User: The target is the flagellar protein FlgN from Hyphomicrobiales: MNDEVKRISQAIKSRDEAEMLLRRIGDSMVKLVQIFEKETKLVEAGQISRAAQLTQEKTDLAAMYLREIELLKSNAGFIGQTVPVLVDELRRAHQTFREILSHNLRVVATAQSVAEGIMRGASEEAARKSSPQGYGSNGKVAAPARGGRPVMVSRAS

The starting minibinder is: MKKNDDDDDDEEFEKLLKIFEKVMKILKKKKKKLMKKAKKSGGSDDGIYVLAIFYLSSSIIFMSMLLLILQLI

Predicted complex (target, then binder):
């Protein structure tokens, strides 16, 4: 518990301070929404290197937002009594913000699966080129299909 | 249900925030190492793909932790 915690615990003693904090949180949330939406579009377009350039700003804004939320939580009783309408507005905006984050997460996870599949295919092709199969041109027997799970077959994702 | 359930949530929130900051530091350090490796390899296509996969994986970790923390609000 260092100087940061001490400053947080002292912070909000008036309606003006409570309103200012909530406006800061809202501004931080808007900036985060914009950067996540930009990232989502870039990833959907396959522009992964450009999306990666947003990482530092995204991380810095998230840290700022979480610190401002920490200050809100440390003063939740006072702020909730003093500016309840603004708190409700923030809570609603927060739900929309989480939906935008969840969508971004799905888009990035899909892109990761595609990228891993491309790398796996390239590795398998390189292995085939250095170790040619001895059966392909003969049409020799493939292993018969078995009724059960073939051999722990999580080969494809 | 306690009146001050937010005290327990505040403590958990603070723990997760510390972990989040530690994880982001680790990922930033690993990014620097991967960029040095890619530079030594002459900026090959393999190095670019490794950085792209690292970015995507790091972003998944980042967003998963952020969403987890935001549920405590």
């Amino acid at each position: 518990m260092n100087d940061e915690v001490k400053r947080i615990s002292q912070a909000i003693k008036s309606r003006d301070e409570a309103e200012m904090l909530l406006r800061r949180i809202g501004d931080s949330m808007v900036k985060l929404v914009q950067i996540f939406e930009k990232e989502t579009k870039l990833v959907e377009a396959g522009q992964i290197s450009r999306a990666a350039q947003l990482t530092q700003e995204k991380t810095d804004l998230a840290a700022m937002y979480l610190r401002e939320i920490e200050l809100l939580k440390s003063n939740a009783g006072f702020i909730g009594q003093t500016v309840p309408v603004l708190v409700d507005e923030l809570r609603r905006a927060h739900q929309t913000f989480r939906e935008i984050l969840s969508h971004n997460l799905r888009v990035v996870a899909t892109a990761q699966s595609v990228a891993e599949g491309i790398m796996r295919g390239a590795s398998e092709e390189a292995a085939r080129k250095s170790s040619p199969q001895g059966y392909g041109s003969n049409g020799k027997v493939a292993a018969p299909a078995r009724g059960g799970r073939p051999v722990m077959v999580s080969r494809a994702s | 249900m306690k009146k001050n359930d937010d005290d327990d949530d505040d403590e958990e929130f603070e723990k997760l925030l510390k972990i989040f900051e530690k994880v982001m530091k680790i990922l930033k350090k690993k990014k620097k190492k991967l960029m040095k490796k890619a530079k030594k390899s002459g900026g090959s296509d393999d190095g670019i793909y490794v950085l792209a996969i690292f970015y995507l994986s790091s972003s998944i970790i980042f967003m998963s932790m952020l969403l987890l923390i935001l549920q405590l609000i």

Where do they meet?

Model: The binder's second helix lies along a helical, largely nonpolar target surface that includes Phe36, Ile48, Leu66, Leu101, Leu105 and Val108. Its first helix reaches target Leu66, Glu70 and Lys73. All structures and binding outcomes here are computed, not measured.

User: Changes are always to the binder, and each variant is compared with the parent, the best design so far. Take Ile53Leu/Ser59Lys/Phe62Ser. Ile53 grazes target Ala115 and Met119, Ser59 grazes target Glu39, Lys58 and Val108, and Phe62 rests on target Phe36, Lys58, Thr59 and Ala62. Is binding predicted to weaken or strengthen?

Model: To weaken greatly, with no reliable pose. Lysine may be too long for position 59, though the three changes cannot be separated.

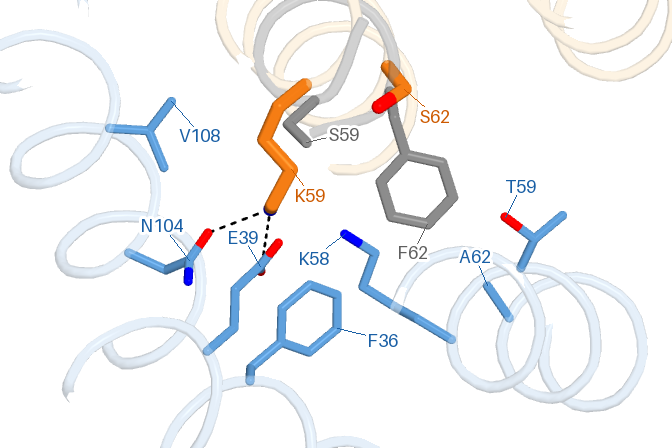
Ser59Lys/Phe62Ser near target Phe36, Glu39 and Lys58, with old side chains gray, new ones orange and target residues blue. These views use one predicted model apiece and draw its polar contacts as dashes; the text counts only contacts that most of the models share.

User: Glu14 sits near the like-charged target Glu70, and binder Leu66 touches target Phe36, Leu66 and Leu101. Is Glu14His/Leu66Arg good or bad for predicted binding?

Model: Very bad. No convincing complex forms, perhaps because arginine brings a charge into a greasy patch.

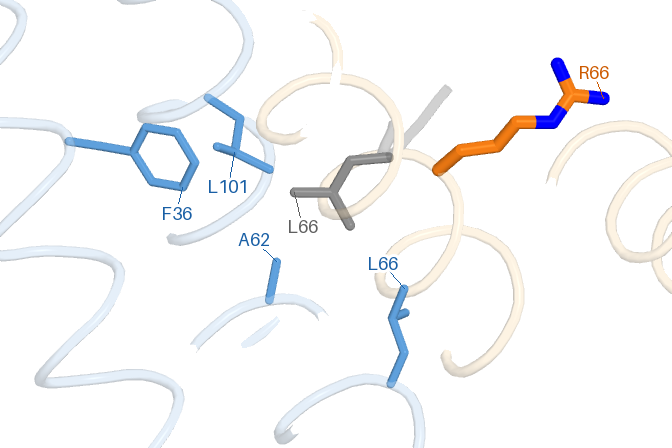
Leu66Arg, overlaid on the parent's pose, near target Phe36, Leu66 and Leu101.

User: In Glu14Lys/Phe20Ile/Leu56Ile, Glu14 again neighbors target Glu70, Phe20 touches target Leu66, and Leu56 meets target Ile48, Val108, Ala111 and Gln112. Is the predicted effect on affinity positive, negative or null?

Model: Strongly negative, leaving the pose uncertain. Any charge benefit from lysine may be outweighed by the isoleucines fitting poorly.

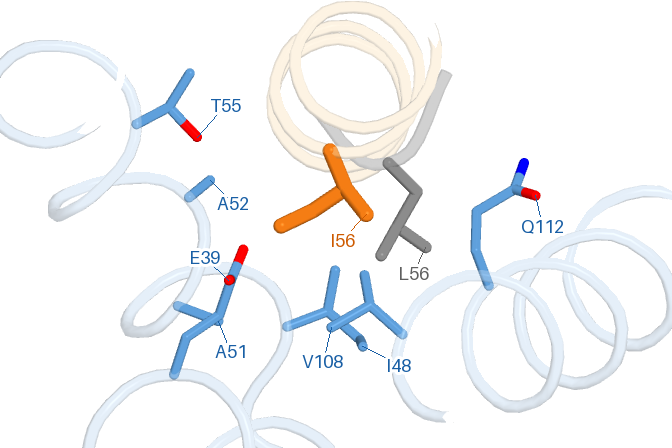
Leu56Ile near target Ile48, Val108 and Gln112.

User: Phe13 lies against target Leu66, Ile69, Glu70 and Lys73, Phe20 against target Leu66, and Phe62 against the target's Phe36 patch. What is expected of Phe13Tyr/Phe20Asp/Phe62Tyr?

Model: It is expected to diminish binding sharply. No dependable pose emerges; all three changes put polar groups at packed positions, where shedding water is probably costly.

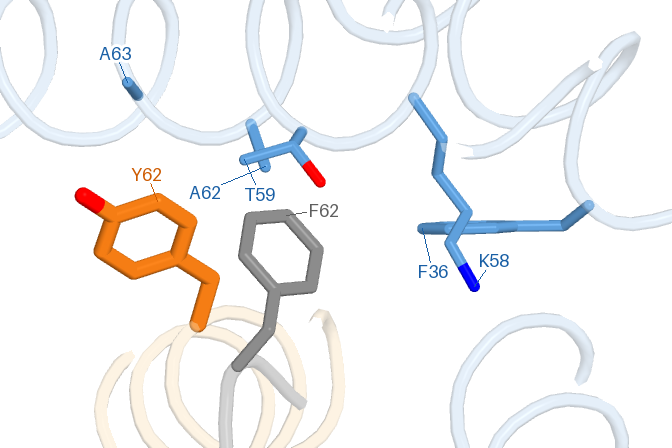
Phe62Tyr near target Phe36, Lys58 and Thr59.

User: Asp6 has no lasting target contact, Phe20 touches target Leu66, and Tyr55 hydrogen-bonds to target Glu39 while covering Ile48, Ala51 and Ala52. Does Asp6Glu/Phe20Gly/Tyr55Asp weaken or strengthen the modelled association?

Model: It weakens it greatly. The pose shifts, Glu6 and Gly20 make no stable contact, and Asp55 meets only target Thr55. Losing both rings and placing an acid near target Glu39 are plausible causes.

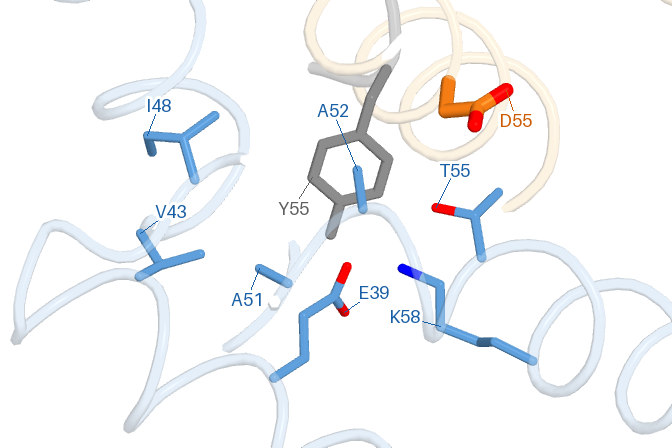
Tyr55Asp near target Glu39, Ile48 and Thr55.

User: Asp9 has no regular target partner, and Ile53 skims target Ala115 and Met119. Good or bad: Asp9Trp/Ile53Phe?

Model: Bad for predicted binding. Trp9 brushes target Lys73 and Phe53 packs against target Gln112, Glu116 and Met119, but binder Leu72 loses its backbone hydrogen bond to Lys73. That loss may outweigh the added packing.

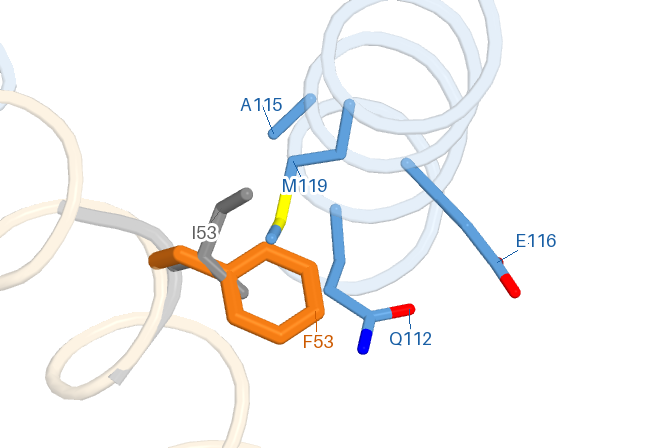
Ile53Phe near target Gln112, Glu116 and Met119.

User: Phe13 packs beside target Ile69, and Tyr55 bonds to target Glu39. Is Phe13Asn/Tyr55Phe positive, negative or null?

Model: Strongly negative for predicted affinity, with no trustworthy pose. Asparagine gives up a ring and phenylalanine the bonding hydroxyl; either could matter.

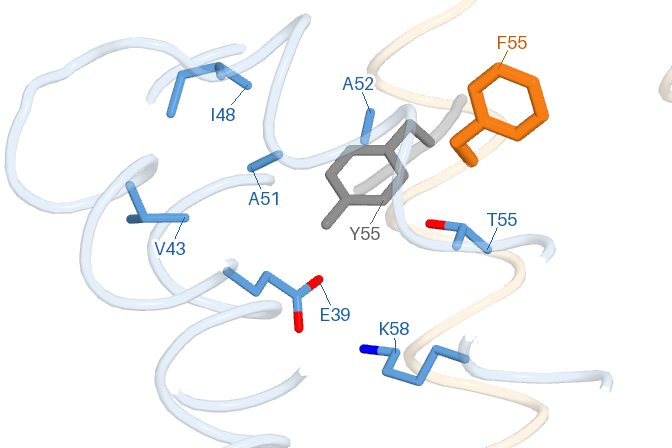
Tyr55Phe near target Glu39, Ile48 and Ala51.

User: Asp9 holds no target contact, and Ser59 just reaches target Glu39, Lys58 and Val108. What should Asp9Leu/Ser59Ile do?

Model: It is expected to reduce binding severely, and no clear pose is found. Isoleucine may be too bulky and nonpolar beside those two charges.

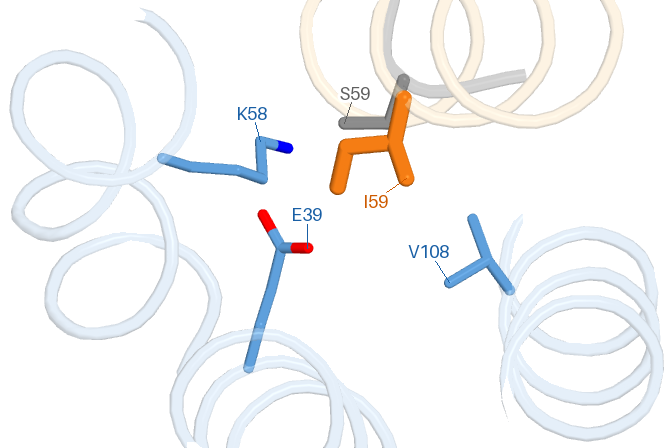
Ser59Ile near target Glu39, Lys58 and Val108.

User: Binder Ile69 touches target Leu66, and Leu72 bonds through its backbone to target Lys73. Does Ile69Lys/Leu72Gln weaken or strengthen binding?

Model: It weakens predicted binding greatly, and the pose becomes unreliable. Lysine likely suits neither the nonpolar target Leu66 nor the positive Lys73.

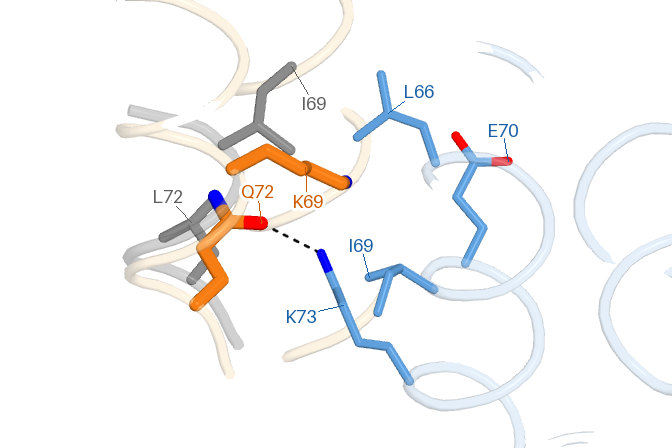
Ile69Lys/Leu72Gln near target Leu66, Ile69 and Lys73.

User: Lys31 makes no consistent target contact, and Ala52 grazes target Ile48. Good or bad: Lys31Arg/Ala52Asn?

Model: Good for predicted binding, so this becomes the parent. Asn52 packs against target Ile48 and hydrogen-bonds to Ser49, while Tyr55 gains packing with target Glu39. Arg31 stays out of contact, making the asparagine the likelier contributor.

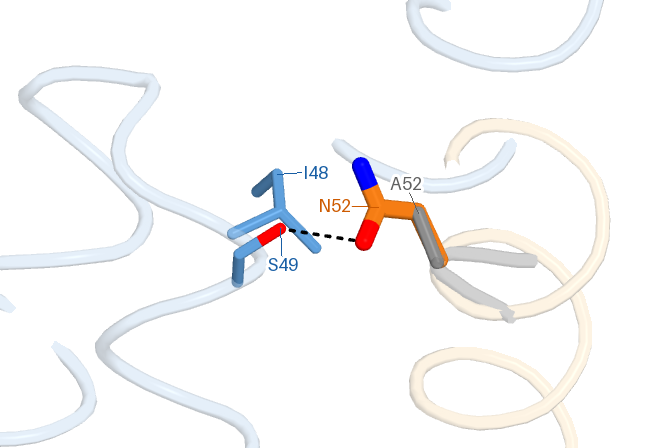
Ala52Asn near target Ile48 and Ser49.

User: Leu17 leans on target Leu66, and Ser59 lightly touches target Glu39, Lys58 and Val108. Is Leu17Ile/Ser59Phe positive, negative or null?

Model: The prediction is strongly negative, without a credible pose. This again suggests limited room at 59, although Ile17 may contribute.

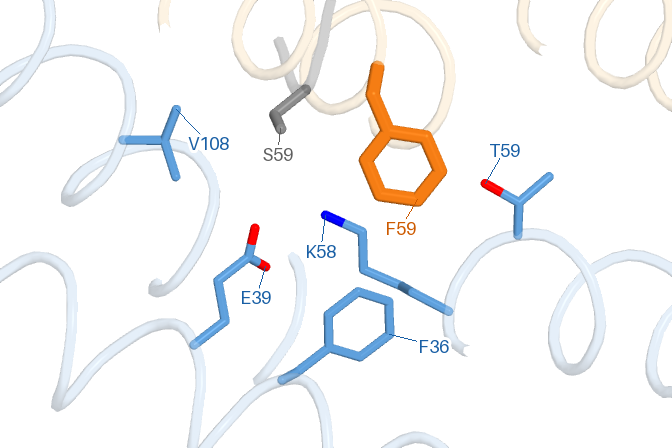
Ser59Phe, overlaid on the parent's pose, near target Glu39, Lys58 and Val108.

User: Ser57 hydrogen-bonds to target Gln112, and Gln71 skims target Arg98. What is the expected effect of Ser57Phe/Gln71Ala?

Model: Essentially none, so the parent stays. Phe57 finds no steady partner and Ala71 still skims target Arg98. The serine's bond appears dispensable.

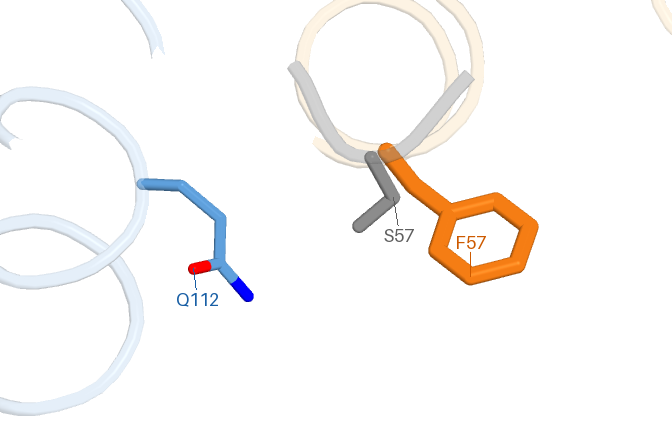
Ser57Phe near target Gln112.

User: Ile60 contacts target Leu105, Val108, Ala109 and Gln112, Phe62 the target's Phe36 patch, and Ile73 target Ile69 and His94. Does Ile60Val/Phe62Ser/Ile73Val weaken or strengthen the association?

Model: It is predicted to weaken it greatly, with no settled pose. Three contacting side chains shrink together, so no single cause can be assigned.

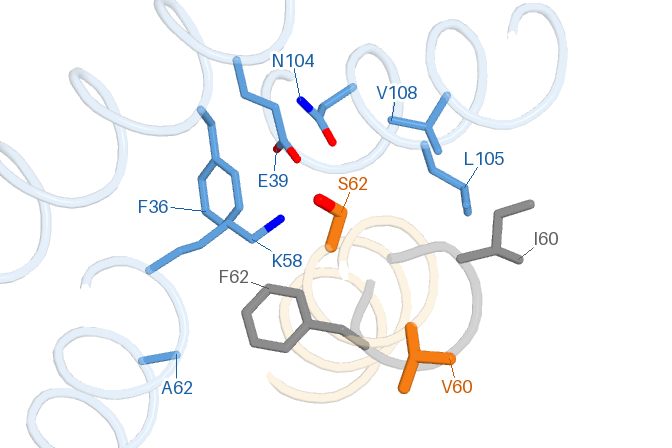
Phe62Ser/Ile60Val, overlaid on the parent's pose, near target Phe36, Leu105 and Val108.

User: Glu21 brushes target Arg67, Arg31 has no stable target partner, and Phe62 sits against target Phe36. Good or bad: Glu21Thr/Arg31Lys/Phe62Tyr?

Model: Very bad for modelled binding; the binder cannot be placed with confidence. Both Tyr62 variants fare this way, hinting that the hydroxyl fits poorly, though neither isolates it.

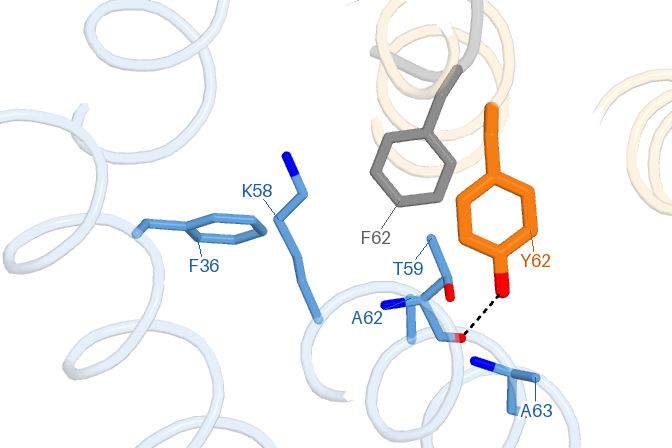
Phe62Tyr near target Phe36, Thr59 and Ala62.

User: Tyr49 rests on target Met119, Ile60 on target Leu105, Val108, Ala109 and Gln112, and Met63 on target Phe36, Asn104 and Leu105. Is Tyr49Lys/Ile60Val/Met63Ser positive, negative or null?

Model: Positive for predicted affinity, and this is the new parent. Lys49 only grazes target Met119, Val60 keeps its partners except Leu105, and Ser63 hydrogen-bonds to target Asn104 while touching Leu105. Ser59 now bonds to target Glu39 and packs against Val108. Smaller side chains may let the helix seat better, though the credit is shared.

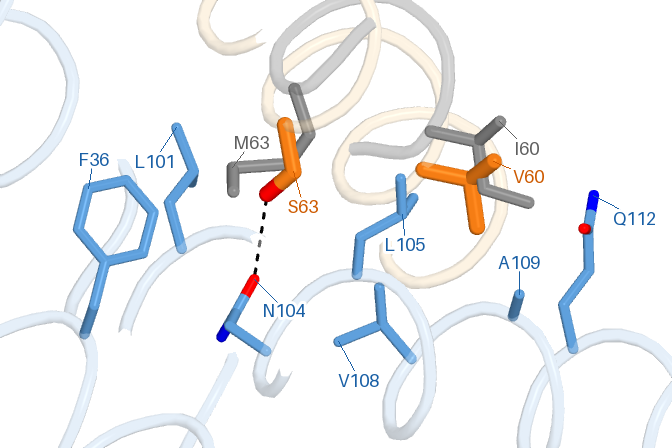
Met63Ser/Ile60Val near target Asn104, Leu105 and Val108.

User: Lys15 has no firm target contact, Asn52 meets target Ile48 and Ser49, and Phe62 covers target Phe36, Lys58, Thr59 and Ala62. What is expected of Lys15Ile/Asn52Leu/Phe62Ala?

Model: Binding is expected to stay about the same, so the parent stands. Leu52 packs against both of the asparagine's partners, while Ile15 and Ala62 make no steady contact. Binder Phe20 gains target Ala62 and Ala63, perhaps compensating. The ring at 62 therefore seems inessential in this setting.

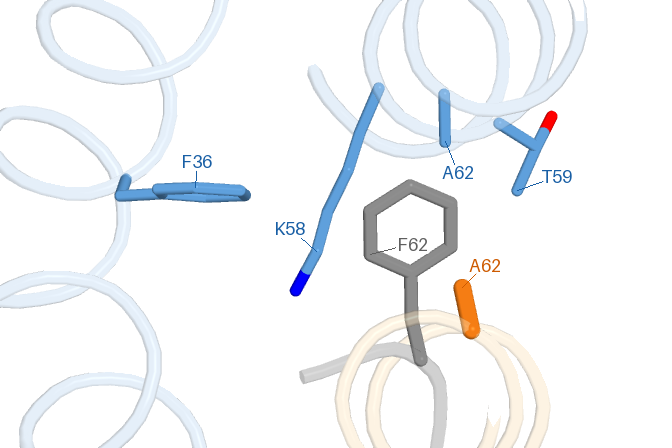
Phe62Ala near target Phe36, Lys58, Thr59 and Ala62.

User: Glu21 now forms a salt bridge with target Arg67, Leu70 nestles among target Tyr65, His94, Phe97 and Arg98, and Leu72's backbone bonds to target Lys73. Does Glu21Asp/Leu70Lys/Leu72Asn weaken or strengthen binding?

Model: It weakens predicted binding greatly. All three positions lose their contacts, and binder Leu67 leaves target Arg98 and Ser102. Lysine is probably unwelcome in that aromatic pocket beside an arginine, and aspartate may be too short for the bridge.

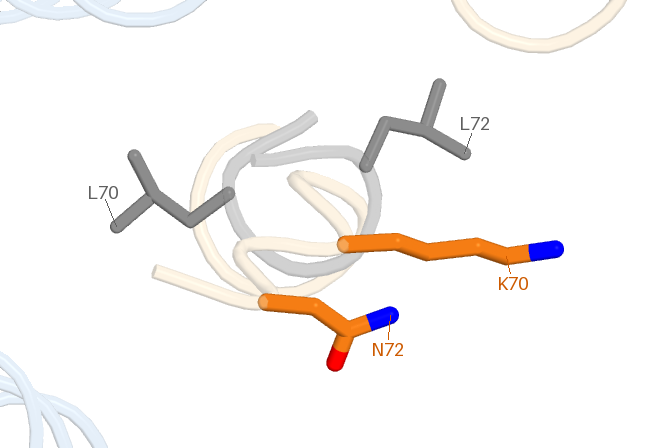
Leu70Lys/Leu72Asn, with the parent overlaid on the variant's pose and no target residue close enough to draw.

User: Asp7 has no persistent target contact, while Ser59 hydrogen-bonds to target Glu39 and Lys58 and touches Val108. Good or bad: Asp7Glu/Ser59Thr?

Model: Neither, by prediction, so the parent is kept. Glu7 remains uninvolved, and Thr59 preserves both bonds and the packing, presumably because it is still small and carries a hydroxyl.

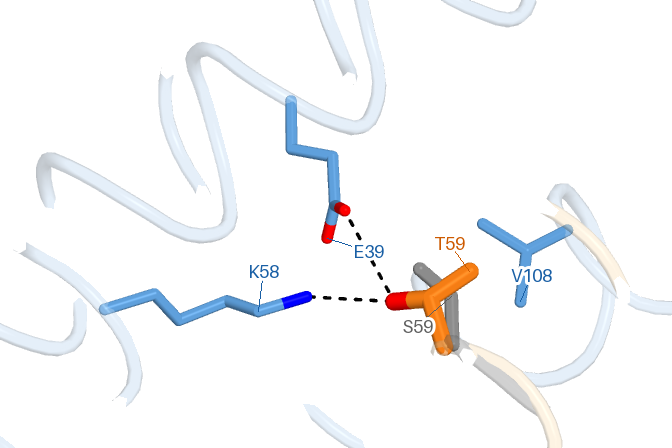
Ser59Thr near target Glu39, Lys58 and Val108.

User: Which design is best overall?

Model: The one carrying Lys31Arg/Tyr49Lys/Ala52Asn/Ile60Val/Met63Ser, with a confidently modelled interface and better predicted binding than the start: MKKNDDDDDDEEFEKLLKIFEKVMKILKKKRKKLMKKAKKSGGSDDGIKVLNIFYLSSSVIFSSMLLLILQLI

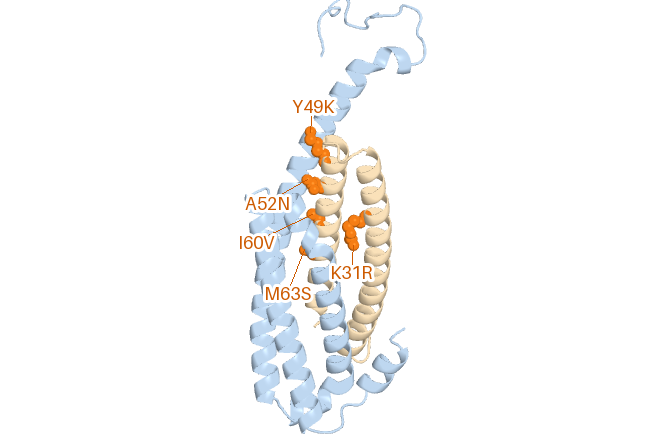
The final complex, target pale blue and binder pale orange, with side chains that differ from the start as orange spheres.

User: What does this target want from a binder?

Model: The predictions favor a helix with nonpolar packing toward both ends and small side chains between, though grouped changes make each assignment an inference. At one end, binder Tyr55 and Leu56 cover target Ile48, with the tyrosine bonding to Glu39 and asparagine or leucine at 52 adding contact. At the other, binder Leu66, Leu67, Ile69 and Leu70 cover the surface around target Leu66, Phe97 and Leu101. Phe13, Leu17 and Phe20 support them from the first helix, alongside Glu21 paired with target Arg67.

In the middle, they favor serine or threonine at binder position 59 for target Glu39 and Lys58, and Val60 with Ser63 facing target Val108 and Asn104. Position 57 seems tolerant, and 62 can take alanine in the improved design. They disfavor bulk at 59, serine or tyrosine at 62, an acid at 55, and positive charges at 66, 69 or 70.